Biochemist: The target is small ribosomal subunit protein eS6 from Nitrososphaerota, possibly just one domain of it.

Target sequence: MPAFQLVLSDPKTRKAVKLEVKDPKSSFLLGLKVGDVVDASPLGINCKFQVTGGSDRAGFPMRADVKGTGKKRAILTYGVGFRPADRSVRKRKLVRGNTITEEIYQVNAKLVEGELPASAPAEGGSPEGKGKDKK

Starting binder sequence: DELEELIRILKKEYPDIPEYITIPSYNRIKSFFNEGYKDPSEEEVRELKEDVVEDQLEQRMLDFGDLDYKEPKRELESLVNKIIEWVRARQ

Folding the sequences together gives this model.
Amino acid sequence: MPAFQLVLSDPKTRKAVKLEVKDPKSSFLLGLKVGDVVDASPLGINCKFQVTGGSDRAGFPMRADVKGTGKKRAILTYGVGFRPADRSVRKRKLVRGNTITEEIYQVNAKLVEGELPASAPAEGGSPEGKGKDKK
Amino acid sequence: DELEELIRILKKEYPDIPEYITIPSYNRIKSFFNEGYKDPSEEEVRELKEDVVEDQLEQRMLDFGDLDYKEPKRELESLVNKIIEWVRARQ
Repeated sequence: MPAFQLVLSDPKTRKAVKLEVKDPKSSFLLGLKVGDVVDASPLGINCKFQVTGGSDRAGFPMRADVKGTGKKRAILTYGVGFRPADRSVRKRKLVRGNTITEEIYQVNAKLVEGELPASAPAEGGSPEGKGKDKK
Repeated sequence: DELEELIRILKKEYPDIPEYITIPSYNRIKSFFNEGYKDPSEEEVRELKEDVVEDQLEQRMLDFGDLDYKEPKRELESLVNKIIEWVRARQ
């Protein structure tokens, strides 16, 4: 049963919330790609967000430029994440494809429209006889 | 729940670094040490640290659009070192 940690960031306030997206709502995230802009209404969130990345259970980051769903060996040249002293050096490195699958642990997204939900829709605690929501 | 304990500790020491940076960093470092790098060289550990730091800096830029990478980089390097120490101590 896939369960994703969806991290929504708001660049205006520099705040982020973490939401756990469980089955059956998790199927909404399956198949999305880095760069997709989606309406989050199916998750119960009144916003639009853009997928900015994610990581799998082994911590490998998703890359927008790697199509597919699994890990692939990519030949890296000089650039981000690979800066050998000799620029002619190439390195094969495992990278994660751009598509969200069951193997993804955390999905990163940023707000495009709307506002962040309250950081913890009351799932975190049982309402134990407290009813102070005045003011 | 090794990760949850680590998050609580790091949140106290690094309040400005959110847990969504800690989680993938821990997963990557844990995977490195679990998969047969029992006695990695200092160069191999340095490369791991550099990879983790750069990946997380890039993610922050994608998420927030602006980044004073000089100061966040130092804090992030310190956090990643802490995670490495944490994982090694529990091997």

Structural biologist: All structures and binding effects here are computational predictions, not experimental measurements.

Biochemist: The first round mutates the binder from Y to V at position 20. What happens?

Structural biologist: Y20, in helix 2, rests against the target's V7 and A16 and hydrogen-bonds through its backbone to Q106. The mutant ranks worse. Valine keeps V7 and that bond but misses A16, probably being too short to span this strand surface.

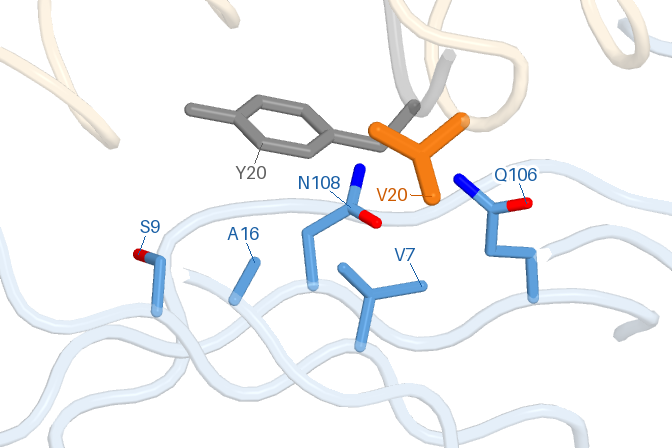
Y to V at position 20 near target V7, A16 and Q106, with the old side chain gray, the new one orange and target residues blue. Only one of the repeated predictions is pictured each time, with dashes for its possible hydrogen bonds; the text counts only contacts that most of the models share.

Biochemist: What about P to T at position 24?

Structural biologist: P24, also in helix 2, only grazes the target's S55, G59 and Q106. The mutation underperforms in silico. Threonine engages them no better, and the binder's Y20 loses target A16 and its bond to Q106, so the swap seems to disturb a neighbor without compensation.

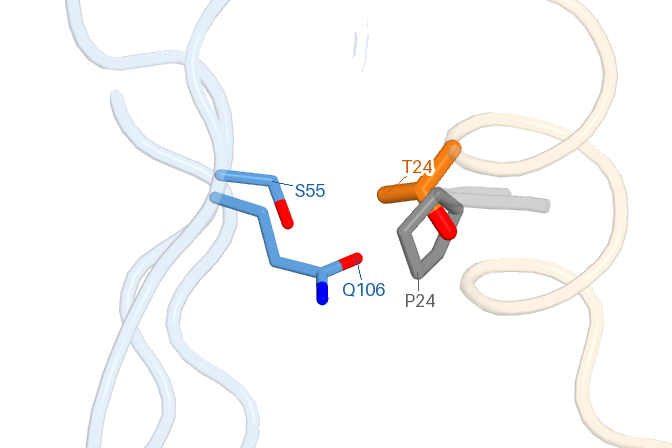
P to T at position 24, beside target S55 and Q106.

Biochemist: And D to S at position 1?

Structural biologist: This terminal residue has no lasting contact with the target. The design ranks better and becomes the parent sequence. Serine makes no steady contact either, so the interface doesn't explain the gain.

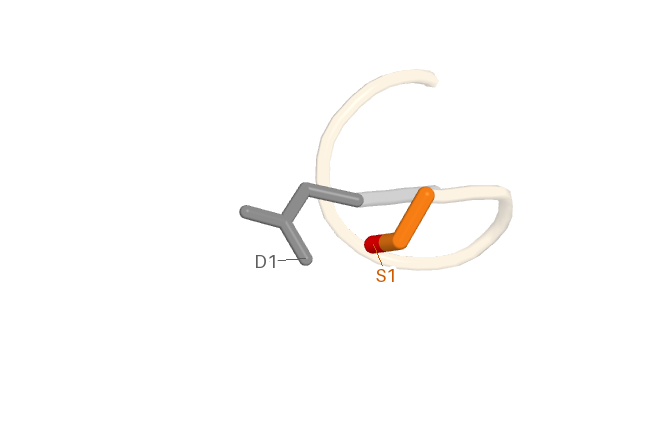
D to S at position 1, with no target residue close enough to draw.

Biochemist: Next come Y to F at position 20, E to D at position 58 and F to W at position 64.

Structural biologist: Y20 covers target V7 and A16. In helix 3, E58 brushes target R63, while F64 lies against S9, D10, R14 and K15. The combination is inferior by the score. D58 gains a salt bridge to target R83, but F20 loses A16 and W64 only skims its site. The lost packing may outweigh the bridge.

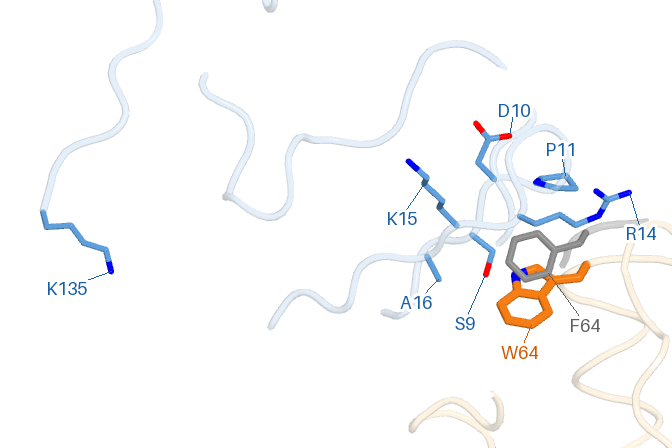
F to W at position 64, near target S9, P11, R14 and K15.

Biochemist: How about Y to S at position 20, D to V at position 63 and F to L at position 64?

Structural biologist: Both aromatics pack on the target, and D63 hydrogen-bonds to its T52. This design ranks far worse. The binder shifts, S20 moves to target Y105, V63 loses the hydrogen bond and L64 has no stable partner. Removing several anchors together probably unseats it.

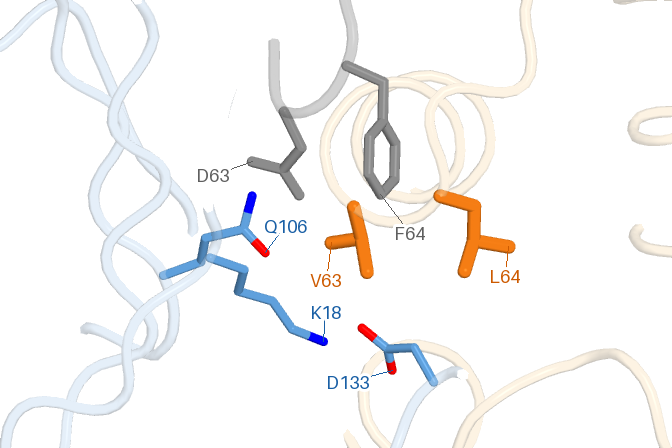
F to L at position 64 and D to V at position 63, near target K18 and Q106, with the old binder overlaid on the new pose.

Biochemist: Take Y to W at position 20, N to Y at position 27 and D to E at position 66.

Structural biologist: Besides Y20's contacts, N27 touches target R57, and loop residue D66 pairs with R14. The ranking is about level, so the parent sequence stays. W20 keeps target V7 and A16 and adds K18, Y27 moves to A58 and Y105, and E66 preserves the salt bridge. A large ring and an acid plausibly fill the old roles, though effects could cancel.

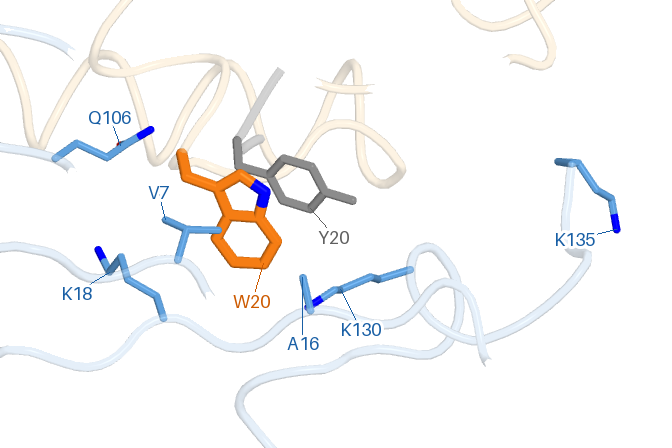
Y to W at position 20, near target V7, A16, K18 and Q106.

Biochemist: What does R to M at position 60 do?

Structural biologist: R60, in helix 3, has no steady target partner. The mutant ranks worse. Methionine finds none either, and although the binder's E19 stops packing against target K18, the cause is unclear.

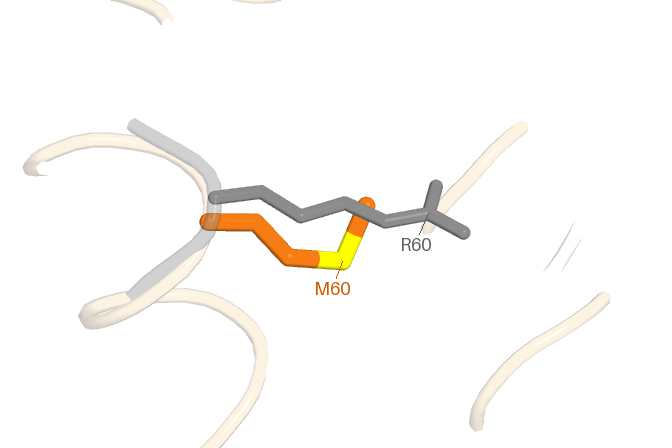
R to M at position 60, with no target residue within drawing range.

Biochemist: And P to K at position 24?

Structural biologist: In this parent sequence, P24 rests on target Q106. Lysine underperforms in silico. It hydrogen-bonds to target S55 and Q106, but the binder shifts and its Y20 loses A16. A long, positive side chain may fit awkwardly beside the target's R57.

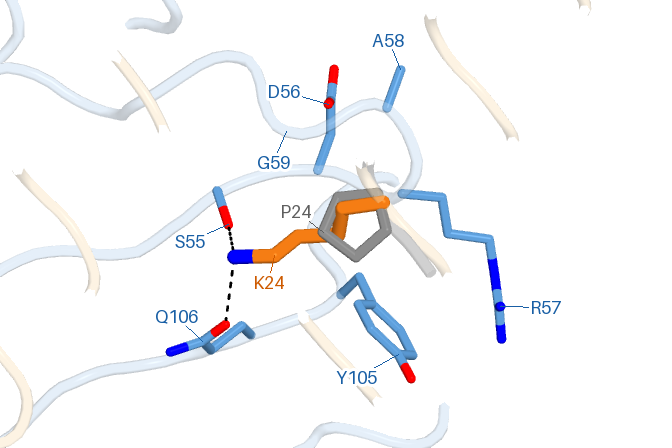
P to K at position 24, near target S55, R57 and Q106, with the old binder superimposed on the new pose.

Biochemist: Now N to M at position 27, D to E at position 55 and D to K at position 63.

Structural biologist: These contact target R57, P61 and T52, respectively. The result is inferior by the score. M27 adds target Y105 and E55 bridges to K93, but both K63 and the binder's Q59 lack the former hydrogen bonds to T52. That loss may be the main cost.

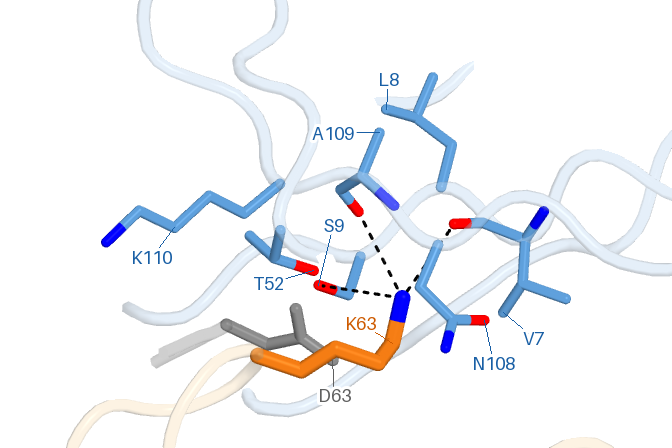
D to K at position 63, near target T52, N108 and K110.

Biochemist: What about N to S at position 27, F to N at position 64 and D to E at position 66?

Structural biologist: N27 meets target R57, F64 covers the patch around S9 and R14, and D66 pairs with R14. The trio ranks far worse. The binder moves, and all the new side chains make only glancing contact. E66 kept its bridge earlier, so losing the ring is a likelier cause, though it isn't isolated.

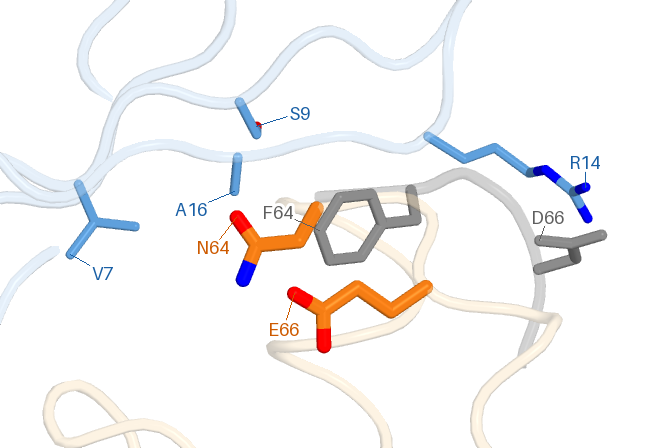
F to N at position 64 and D to E at position 66, near target S9 and R14, with the old binder laid over the new pose.

Biochemist: And F to R at position 64 alone?

Structural biologist: F64 starts against target S9, D10, R14 and K15. By the score, this mutant is far inferior. Arginine merely brushes R14, and the binder repositions. A flat, uncharged ring probably suits this patch better than a positive charge beside R14 and K15.

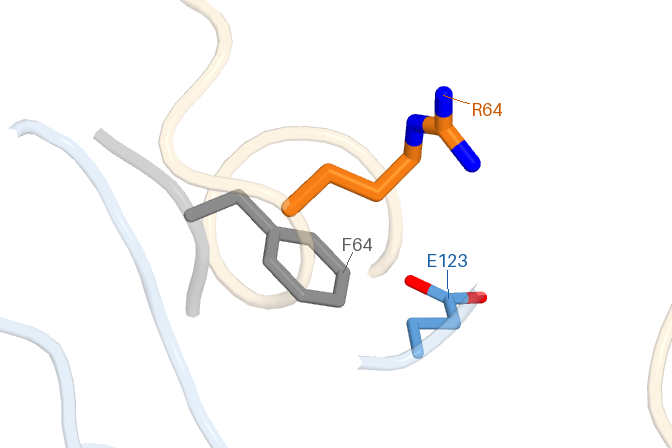
F to R at position 64, with target E123 drawn and the old binder overlaid on the new pose.

Biochemist: Next are P to N at position 24, S to A at position 25 and P to V at position 72.

Structural biologist: P24 touches target Q106, while the others have no regular partner. This design ranks far better and becomes the parent sequence. N24 hydrogen-bonds to target S55 and Q106, and the binder's E50 and E54 gain salt bridges to K91 and R83, although its Y20 loses A16. A25 and V72 make no steady contact. Asparagine may supply lysine's bonds without its length or charge, but no single mutation can take the credit.

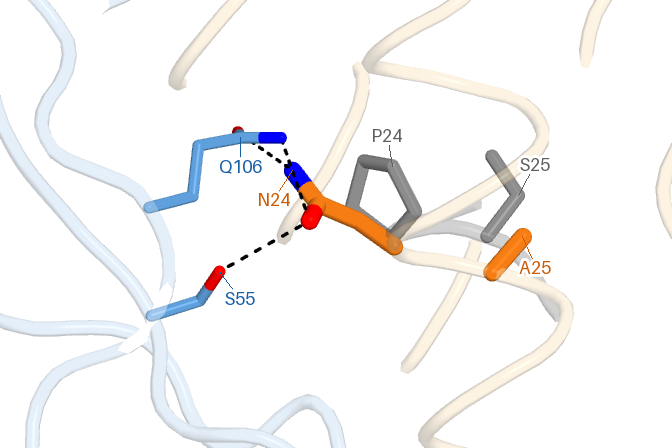
P to N at position 24 and S to A at position 25, near target S55 and Q106.

Biochemist: How about Y to H at position 20, M to K at position 61 and F to Y at position 64?

Structural biologist: Y20 now sits on target V7, M61 on F82, and F64 on its usual patch. The set underperforms badly in silico. H20 keeps V7 and Y64 hydrogen-bonds to target S9, but K61 leaves F82, and the shifted binder loses its bridges to K91 and R83. Giving up hydrophobic contact with F82 may contribute.

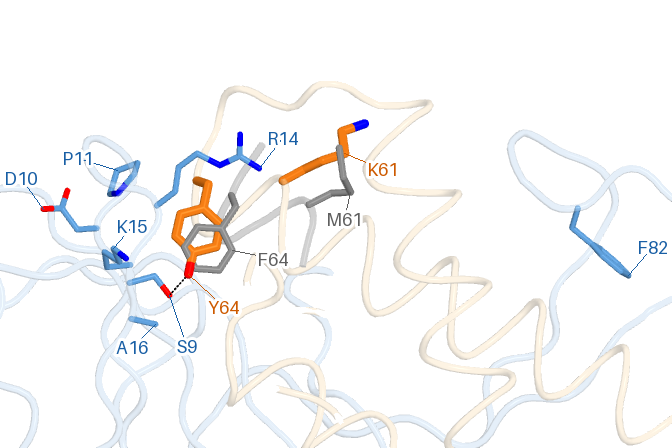
F to Y at position 64 and M to K at position 61, near target S9, R14 and F82.

Biochemist: What of E to Q at position 19?

Structural biologist: E19, in helix 2, forms a salt bridge with target K18. The mutant ranks worse. Glutamine touches target E123 instead, suggesting that the negative charge matters here.

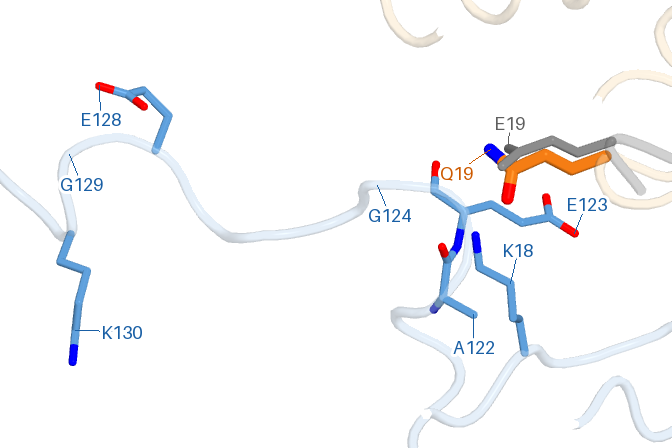
E to Q at position 19, near target K18 and E123.

Biochemist: And Y to Q at position 69?

Structural biologist: Y69, in helix 4, lies against the target's F82, R83 and P84 loop. Glutamine is inferior by the score. It loses those contacts, and the binder's E54 and D55 lose their hold on target Y78. The ring probably steadies this whole region.

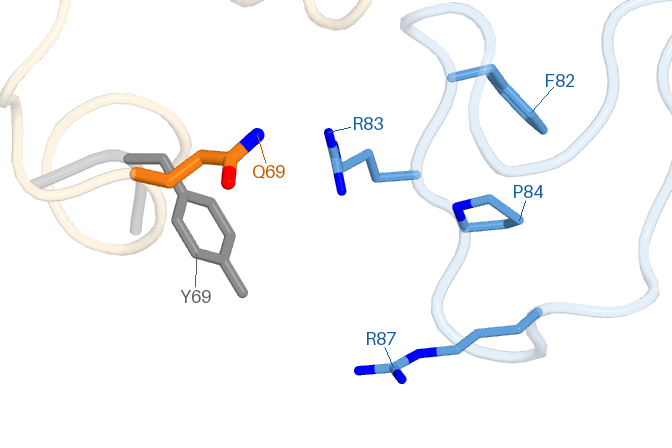
Y to Q at position 69, beside target F82, R83 and P84.

Biochemist: What does R to M at position 60 do in the current parent sequence?

Structural biologist: R60 still has no steady partner. This time the mutant outperforms in silico and is kept. M60 makes no lasting contact, but the binder shifts, its L62 meets target T52, and its D63 gains a backbone hydrogen bond to S9. The effect seems indirect and dependent on the surrounding sequence.

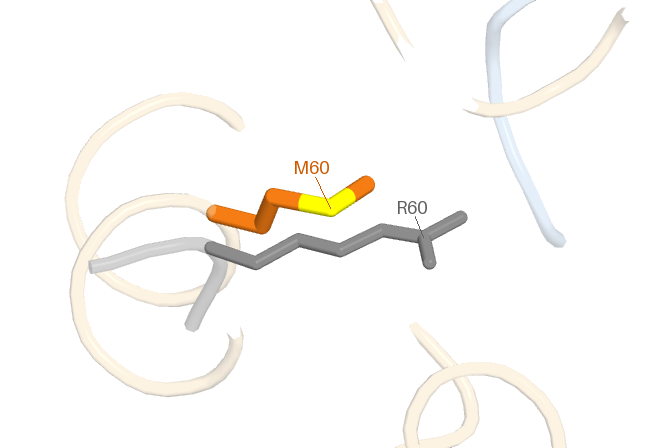
R to M at position 60, with no target residue near enough to show.

Biochemist: And Q to E at position 59?

Structural biologist: Q59, in helix 3, hydrogen-bonds to target T52 and rests against N108. The mutation ranks far worse. Glutamate bonds to target Q106 and N108 instead, and the displaced binder loses its links from N24 to S55 and E54 to R83. The site probably prefers a neutral amide, which can donate hydrogen bonds as well as accept them.

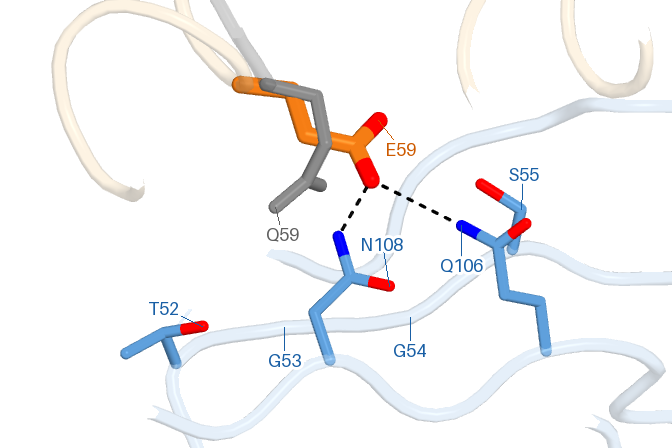
Q to E at position 59, near target T52, Q106 and N108.

Biochemist: Which design comes out best overall?

Structural biologist: The one carrying D to S at position 1, P to N at position 24, S to A at position 25, R to M at position 60 and P to V at position 72. It ranks far better than the start, with a confidently predicted interface.

Final binder sequence: SELEELIRILKKEYPDIPEYITINAYNRIKSFFNEGYKDPSEEEVRELKEDVVEDQLEQMMLDFGDLDYKEVKRELESLVNKIIEWVRARQ

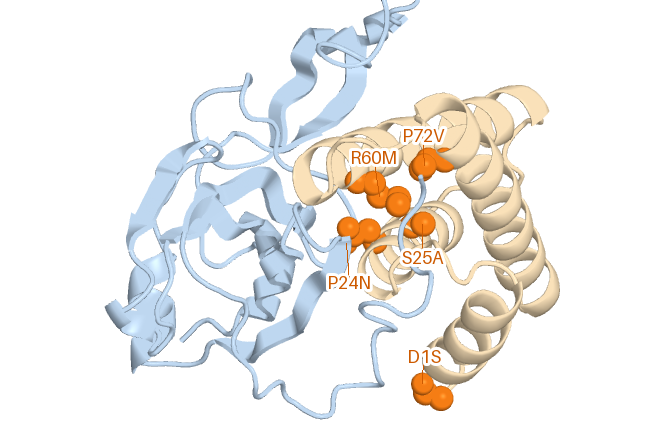
The final complex, with the target pale blue, the binder pale orange and side chains that differ from the start as orange spheres.

Biochemist: So what does this target want from a binder?

Structural biologist: The predictions favor a large aromatic at position 20 over target V7, phenylalanine at position 64 against S9 and R14, and tyrosine at position 69 beside F82, which the binder's hydrophobic M61 also touches. They favor neutral amides at position 24, bonding to target S55 and Q106, and at position 59, bonding to T52 alongside the binder's D63.

Acids suit the target's basic residues. In the best design, binder E50, D51, E54, D55 and E58 pair with target K91, R83, K93 and R63. An acid is also favored at position 19, although its bridge to K18 is not evident in the final model.

The predictions argue against shrinking the aromatics, placing a positive charge at position 24 or 64, or putting an acid at position 59. Even a mutation that adds hydrogen bonds can rank worse, so each needs judging across the whole interface.